Designing an antibody Fv against an HMA domain-containing protein from Roseateles

A histidine on a helix, with a cysteine close by on either side, is the most distinctive residue of this site on the target, an HMA domain-containing protein from Roseateles. All structures and outcomes here are computed predictions about the interface, not measurements.

Target sequence: MNSYDFKLPDMSCGHCVASITAAMAELDAQAALDFKRDTRELQVKTELPREAVAAALSEAGYPPAP

Starting Fv: VH: EVTLKESGPALVKPTQTLTLTCTFSGFDFSTTAGLIGWIRQPPGKALEWLANILPNDGKFYNPSLKNRLTISKDTSKNQVVLTMTNMDPVDTATYYCARVDSDNRTVWGQGTMVTVSS VL: DIQMTQSPSSLSASVGDRVTITCLASEDIDNDLAWYQQKPGKAPKLLIYAADNLESGVPSRFSGSGSGTDYTLTISSLQPEDFATYYCQQIRTLLFTFGGGTKVEIK

The two are predicted to dock like this:
């Protein structure tokens, strides 16, 4: 199980969190997500590589900051 | 500037399928956080949410209507399409599309009136 | 899904009055609430986003407050142009819901 931290500049709202949750469930139903809306941060625990998670976030409209 | 405009028939007969198109501009839906949704309002009545579509093609429907609704997008044409099957006179309403961005701000189209009658 | 209970359904007030409209959510919506003004024949106009943020171009007599399940729209000094119907909307989830609306009539 890998743990990745992302900065998501556009993640500031409830429907943002819900959208990302749905996108991550489609990618990996077993992924654990920890959202921090105040700082626009997301921690993802998954067996998938970081690049797959980052691509799914970008496709949902929430590209991670470098 | 974000703009949206609804188009479709003004009159539909009972049992027919309604197809509405939302044409938008001022943002790239495929790469921008947020969503586009449809809302209706019968004359003199409250607003009712119908459906939302996300950039990654996630789709969400009002549970009381989900068996009648299909939402889709064509990002190459800047369009979102709603279909609603088995129309009835009670579905007579003004239909709006709207965008919600990542700051919870919304922009609405002007609406299109759809009358369902024989 | 989340139900929104808006009250009152209508009210009548004089120019200069303070007007208060409330929305109760069936569960905590963490300020993911919008307020709209709608005049006859027009699309709704956004007044307040994220519970308490005034939209650009909206007069400062409009304000939003509340948290959790209880939210309020206040018009501090009612003007003749504020005759309209007002709606709240939760956008906490991807299954949006509106309040039933409040019709404000000017005496």
């Amino acid at each position: 199980m890998n743990s990745y931290d992302f900065k998501l500049p556009d993640m500031s709202c409830g429907h943002c969190v819900a959208s990302i949750t749905a996108a991550m469930a489609e990618l990996d139903a077993q992924a654990a997500l920890d959202f921090k809306r105040d700082t626009r941060e997301l921690q993802v625990k998954t067996e998938l590589p970081r690049e797959a998670v980052a691509a799914a976030l970008s496709e949902a409209g929430y590209p991670p900051a470098p | 500037e974000v703009t949206l405009k609804e188009s479709g028939p003004a009159l539909v007969k009972p049992t027919q399928t309604l197809t509405l198109t939302c044409t938008f501009s001022g943002f790239d839906f495929s790469t921008t956080a947020g969503l586009i949704g449809w809302i209706r309002q019968p004359p003199g009545k409250a607003l009712e949410w119908l459906a939302n579509i996300l950039p990654n093609d996630g789709k969400f429907y009002n549970p009381s209507l989900k068996n009648r609704l299909t939402i889709s997008k064509d990002t190459s044409k800047n369009q979102v399409v709603l279909t609603m099957t088995n129309m009835d006179p009670v579905d007579t309403a003004t239909y709006y599309c709207a965008r919600v961005d990542s700051d919870n701000r919304t922009v609405w189209g002007q609406g299109t009136m759809v009358t369902v009658s024989s | 899904d989340i139900q929104m209970t808006q009250s009152p359904s209508s009210l009548s007030a004089s120019v200069g009055d303070r007007v208060t409209i409330t929305c109760l959510a069936s569960e905590d919506i963490d300020n993911d609430l919008a307020w709209y003004q709608q005049k006859p024949g027009k699309a709704p106009k956004l007044l307040i986003y994220a519970a308490d943020n005034l939209e650009s171009g909206v007069p400062s007599r409009f304000s939003g407050s509340g948290s959790g399940t209880d939210y309020t729209l206040t018009i501090s000094s009612l003007q003749p142009e504020d005759f309209a119907t007002y709606y709240c909307q939760q956008i906490r989830t991807l299954l949006f819901t509106f309040g039933g609306g409040t019709k404000v009539e000017i005496k």

Numbering runs sequentially along each chain rather than by an antibody scheme. At the start, both CDR3 loops meet that histidine, target His15. CDR-H1 and CDR-H2 reach target Glu59 through Tyr62, while light-chain Asp30 and Asp32 form salt bridges with target Arg37. Each variant is made from, and compared with, the best design so far, called the working design.

Would heavy-chain S102H hurt the binder's grip on the target?

Prediction: No, binding should hold about steady. In CDR-H3, histidine rests against target Asp10 and keeps the backbone hydrogen bond to target Ser12, just as serine does. The ring adds no new contact, and the working design keeps serine.

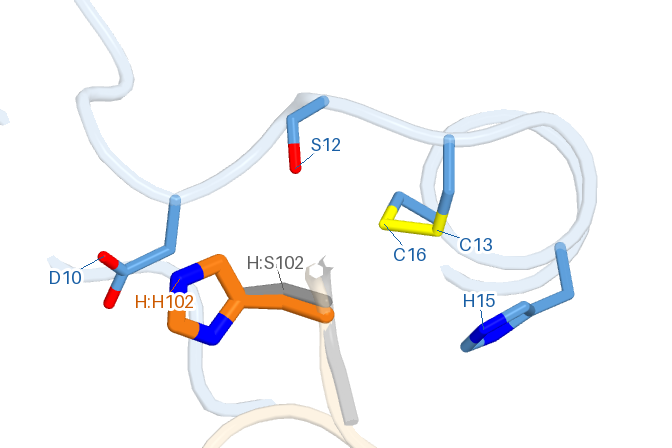
Heavy-chain S102H, with the old side chain gray, the new one orange, and target Asp10, Ser12, Cys13, His15 and Cys16 blue. Throughout, dashed lines are the polar contacts of just the one model drawn; the text goes by what most predictions agree on, which may be fewer bonds.

Does heavy-chain N104R hurt binding?

Prediction: Yes, modelled binding suffers badly. Asn104 in CDR-H3 hydrogen-bonds to target His15, whereas the arginine cannot be placed reliably. Its length or charge may be unwelcome there, and it is dropped.

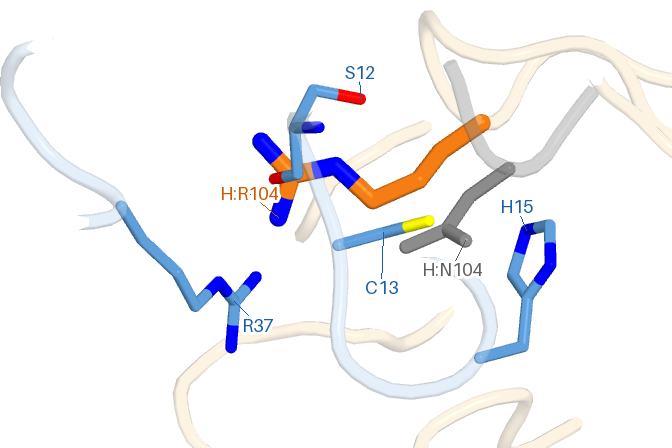
Heavy-chain N104R with target Ser12, Cys13, His15 and Arg37.

Is the Fv a worse binder than the working design after heavy-chain N104D/light-chain N31D?

Prediction: Yes, it is expected to bind far worse. Heavy-chain Asp104 keeps the hydrogen bond to target His15 and adds contact with target Cys13, but light-chain Ile91 loses its backbone bond to the histidine. Position 31 in CDR-L1 makes no lasting contact either way. Added negative charge may unsettle the site, though neither mutation is isolated. Both are dropped.

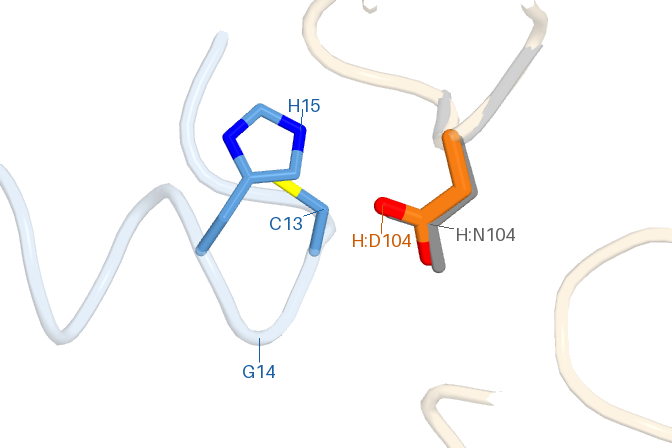
Heavy-chain N104D with target Cys13, Gly14 and His15.

Is heavy-chain P55L/S102R something you would regret ordering?

Prediction: Probably; computed binding gets worse. Arg102 in CDR-H3 gains a salt bridge to target Asp10. In CDR-H2, however, proline's packing on target Ala60 gives way to a glancing touch from leucine, and heavy-chain Ala33 trades its backbone hydrogen bond with target Gly61 for simple packing. These losses may outweigh the salt bridge, and the pair is set aside.

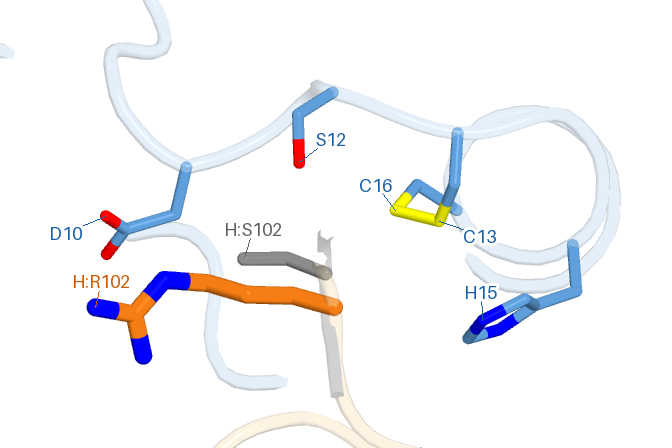
Heavy-chain S102R with target Asp10, Ser12, Cys13, His15 and Cys16.

Does heavy-chain N104G impair binding to the target?

Prediction: No, it should improve binding. Glycine gives up the hydrogen bond to target His15, only grazing it and target Cys13, and heavy-chain Val100 also loses its packing on the histidine. The contacts do not explain the gain. Gly104 enters the working design.

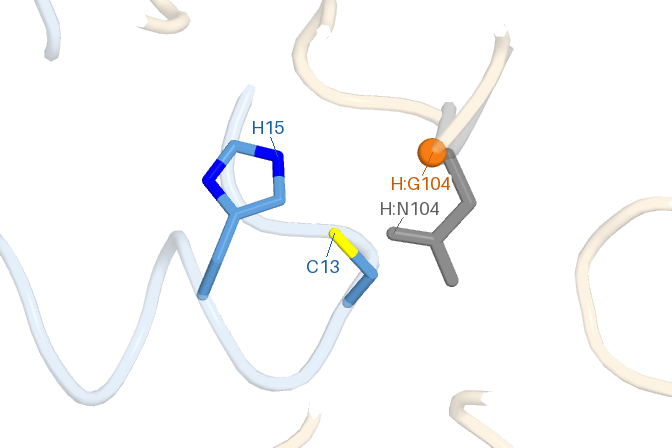
Heavy-chain N104G with target Cys13 and His15.

Would heavy-chain S30G/P55S loosen the binder's grip?

Prediction: Yes, it should weaken binding greatly. Position 30 in CDR-H1 skims target Glu59 before and after. In CDR-H2, serine replaces a lightly touching proline and hydrogen-bonds to the backbone of target Ala60, but heavy-chain Asn56 loses its packing on target Glu59. Both mutations add flexibility, which may leave the loops less well ordered. Neither is kept.

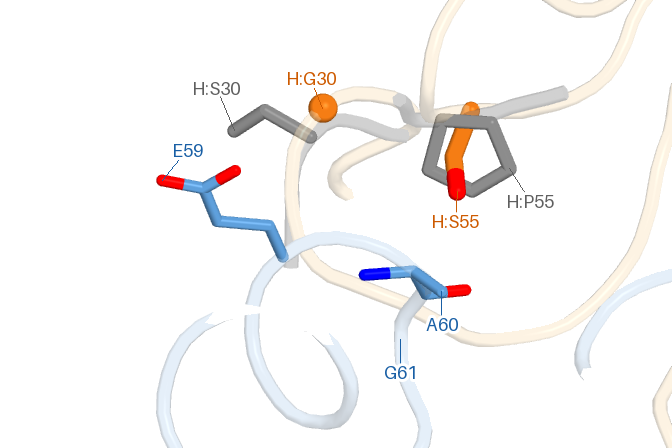
Heavy-chain S30G/P55S with target Glu59, Ala60 and Gly61.

Does heavy-chain A33Y hurt binding?

Prediction: Yes, the expected loss is large. Ala33 in CDR-H1 lies against target Tyr62 and bonds backbone to backbone with target Gly61. Tyrosine finds no dependable placement, suggesting that so close an approach leaves little room for a ring. Alanine stays.

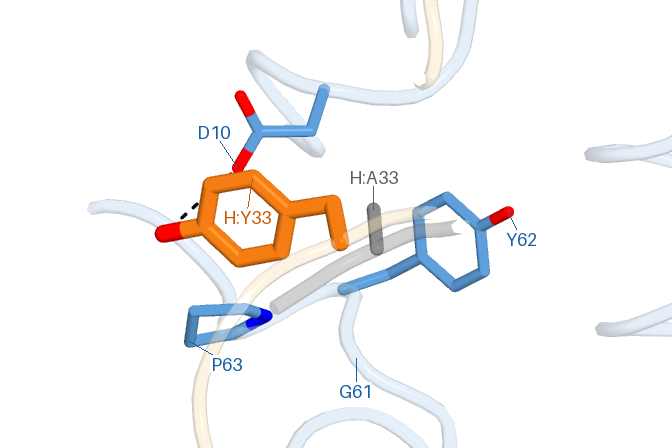
Heavy-chain A33Y with target Asp10, Gly61, Tyr62 and Pro63.

Is the Fv a worse binder after heavy-chain L35I/light-chain T93S?

Prediction: Yes, it is modelled to bind worse. Ile35 in CDR-H1 presses on target His15, which leucine only brushes, while Ser93 in CDR-L3 loses threonine's faint contact with target Ala18. Heavy-chain Pro55 and light-chain Asp32 gain packing on target Ala60 and Gly14, respectively. These mostly added contacts leave the decline unexplained, and the pair is dropped.

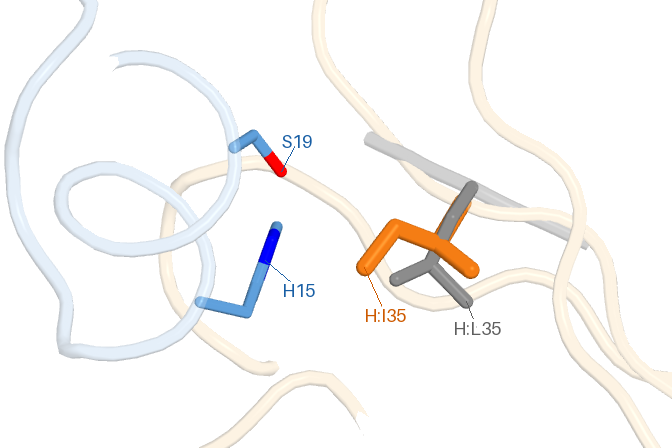
Heavy-chain L35I with target His15 and Ser19.

Would you regret ordering light-chain R92L?

Prediction: Not really; computed binding is essentially unchanged. Arg92 in CDR-L3 holds a positive charge near target Arg37. Leucine removes that likely repulsion but makes only slight contacts, and target His15 gains packing from heavy-chain Val100 while losing it from light-chain Leu94. Removing the charge seems insufficient in itself, and the working design is unchanged.

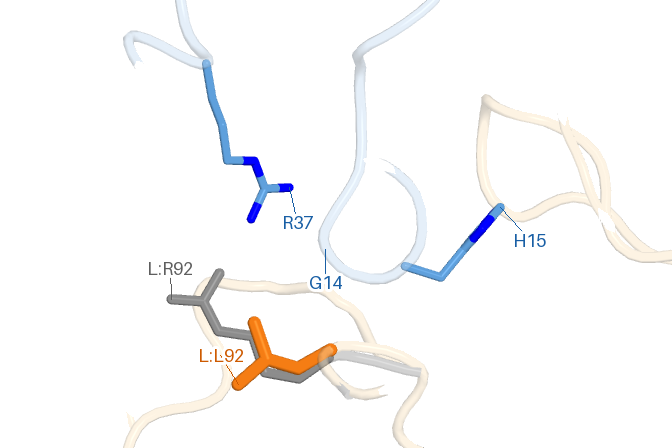
Light-chain R92L with target Gly14, His15 and Arg37.

Does heavy-chain G104N/light-chain I91L impair binding?

Prediction: No, binding should improve. Leu91 in CDR-L3 keeps isoleucine's backbone hydrogen bond with target His15 and also packs against it. The histidine regains its bond from heavy-chain Asn104 and contact with heavy-chain Val100, though it loses light-chain Leu94. Both mutations are carried forward. The working design now differs from the start only by I91L, which suggests that leucine's shape suits this spot better.

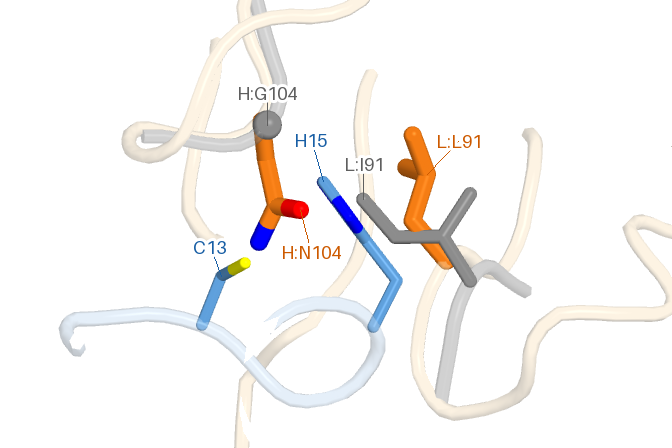
Heavy-chain G104N/light-chain I91L with target Cys13 and His15.

Would heavy-chain N56I/light-chain T93S hurt the binder's hold on the target?

Prediction: Yes, it should weaken binding sharply. Asn56 in CDR-H2 lies against target Glu59 and Ala60; isoleucine keeps Ala60 but exchanges Glu59 for target Ala22 and Ala23. Heavy-chain Ala33 loses contact with target Asp10, while light-chain position 93 grazes target His15 either way. The hydrophobic side chain may draw its loop out of position, but its effect is not isolated. Neither mutation is kept.

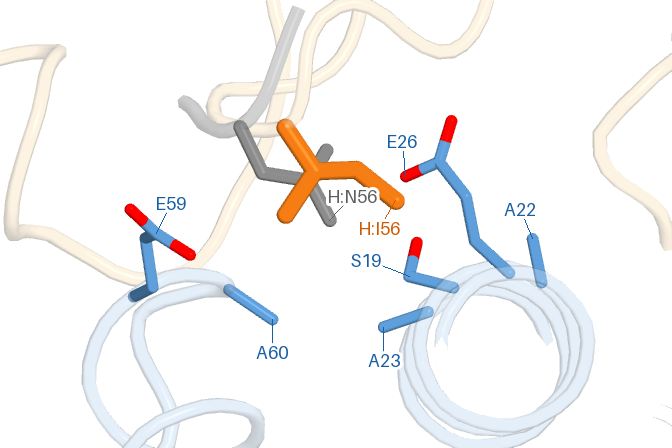
Heavy-chain N56I with target Ser19, Ala22, Ala23, Glu26, Glu59 and Ala60.

Does heavy-chain A33M/N56H hurt binding?

Prediction: Yes, modelled binding falls a long way. In the working design, heavy-chain Ala33 meets target Asp10, Gly61 and Tyr62, and heavy-chain Asn56 meets target Glu59 and Ala60. Neither larger replacement can be positioned with confidence. Crowding at either site is plausible, and both are discarded.

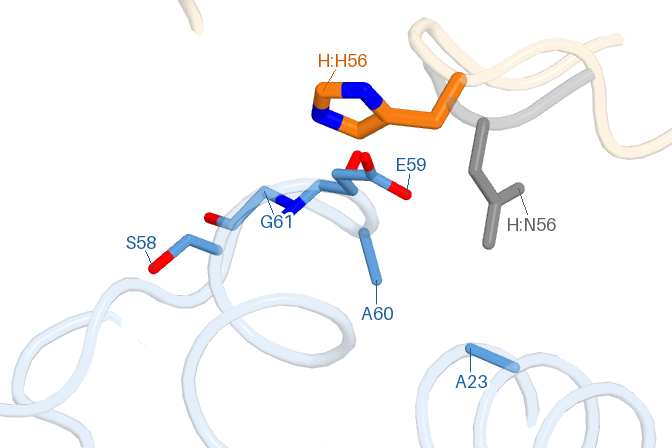
Heavy-chain N56H with target Ala23, Ser58, Glu59, Ala60 and Gly61.

Is the Fv a worse binder than the working design after heavy-chain L54V/light-chain R92N?

Prediction: No, it is expected to bind better. Asn92 in CDR-L3 keeps the backbone hydrogen bond that arginine now makes with target His15, without a like charge beside target Arg37. The shorter Val54 in CDR-H2 nearly lets go of target Ser19, while light-chain Leu94 settles against target His15 and Ser19. Heavy-chain Asn56 loses packing on target Glu59, as does light-chain Leu91 on target His15. Charge relief and repacking may act together, so neither mutation takes sole credit. Both join the working design.

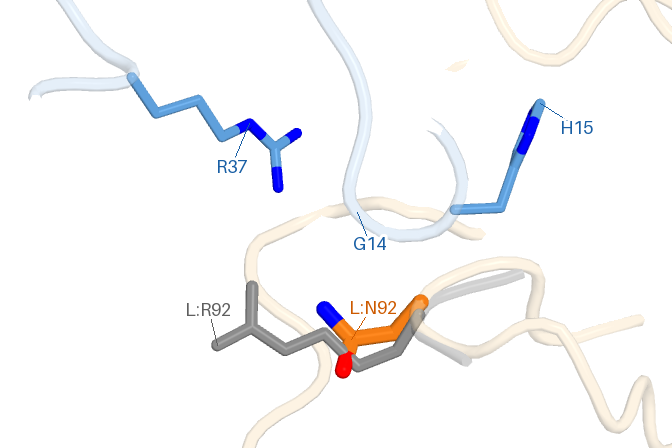
Light-chain R92N with target Gly14, His15 and Arg37.

Is heavy-chain A33V/light-chain D32E an order you would regret?

Prediction: Probably; computed binding gets much worse. Asp32 in CDR-L1 bonds to the backbone of target Gly14 and pairs with target Arg37, while heavy-chain Ala33 sits against target Asp10, Gly61 and Tyr62. Neither replacement takes a reliable position. Glutamate keeps the charge, so its extra length or valine's branching may be the difficulty. The pair is dropped.

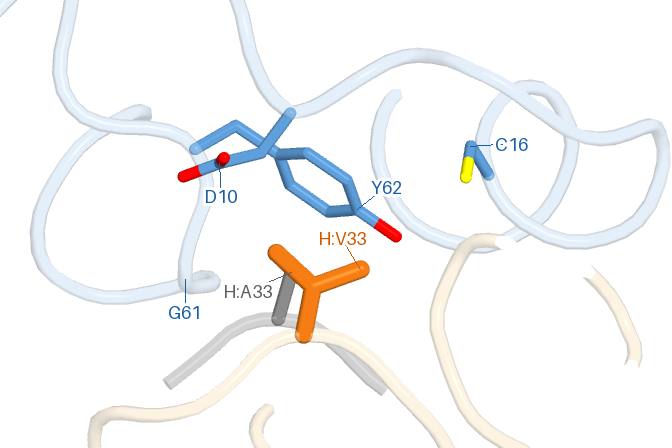
Heavy-chain A33V with target Asp10, Cys16, Gly61 and Tyr62.

Does heavy-chain N56I/light-chain L94R impair binding?

Prediction: Yes, binding should be severely impaired. Heavy-chain Ile56 adds target Ala23 and Glu59 to asparagine's contact with target Ala60. In CDR-L3, Arg94 only skims target His15, Ala18 and Ser19, where leucine packs, and heavy-chain Leu35 also loses its packing on the histidine. Lost hydrophobic cover may be responsible, although N56I appears in another much poorer variant too. Neither is kept.

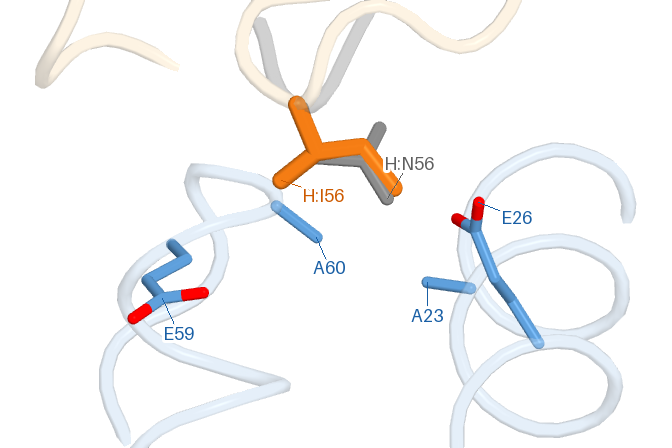
Heavy-chain N56I with target Ala23, Glu26, Glu59 and Ala60.

The best design overall carries heavy-chain L54V and light-chain I91L/R92N. It is predicted to bind far better than the start, with a confidently modelled interface.

Final Fv: VH: EVTLKESGPALVKPTQTLTLTCTFSGFDFSTTAGLIGWIRQPPGKALEWLANIVPNDGKFYNPSLKNRLTISKDTSKNQVVLTMTNMDPVDTATYYCARVDSDNRTVWGQGTMVTVSS VL: DIQMTQSPSSLSASVGDRVTITCLASEDIDNDLAWYQQKPGKAPKLLIYAADNLESGVPSRFSGSGSGTDYTLTISSLQPEDFATYYCQQLNTLLFTFGGGTKVEIK

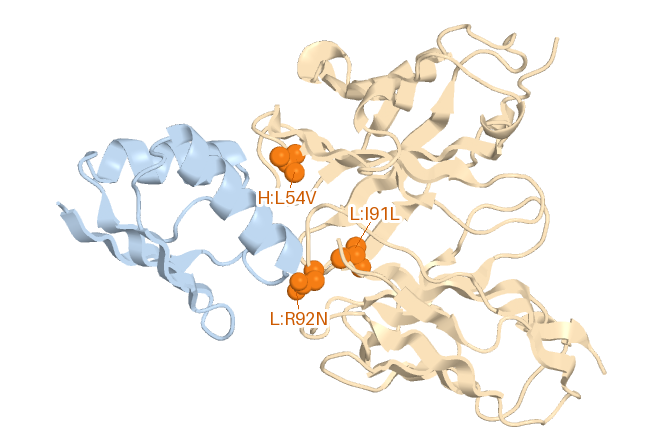
The whole final complex, with the target pale blue, the binder pale orange, and the side chains changed by heavy-chain L54V and light-chain I91L/R92N as orange spheres.

The predictions favor a binder that surrounds target His15. Hydrophobic side chains pack on it from heavy-chain Leu35 and Val100 and light-chain Leu94 and Phe96, while the backbones of heavy-chain Asp101 and light-chain Leu91 and Asn92 supply hydrogen bonds. Leucine is favored at light-chain 91, as is asparagine at light-chain 92 together with valine at heavy-chain 54. Heavy-chain 104 does best small and neutral, as asparagine or glycine.

Around that center, they favor a small alanine at heavy-chain 33 against target Gly61 and Tyr62, heavy-chain Pro55 and Asn56 on target Ala60, and hydrogen bonds from heavy-chain Ser102 and Asp103 to target Ser12. Short acidic side chains at light-chain 30 and 32 complement target Arg37.

The clearest things to avoid are tyrosine at heavy-chain 33 and arginine at heavy-chain 104. Paired mutations also caution against any added bulk at heavy-chain 33, charge at heavy-chain 104 or light-chain 94, and replacing heavy-chain Pro55 or Asn56. An extra contact alone is no assurance of better predicted binding.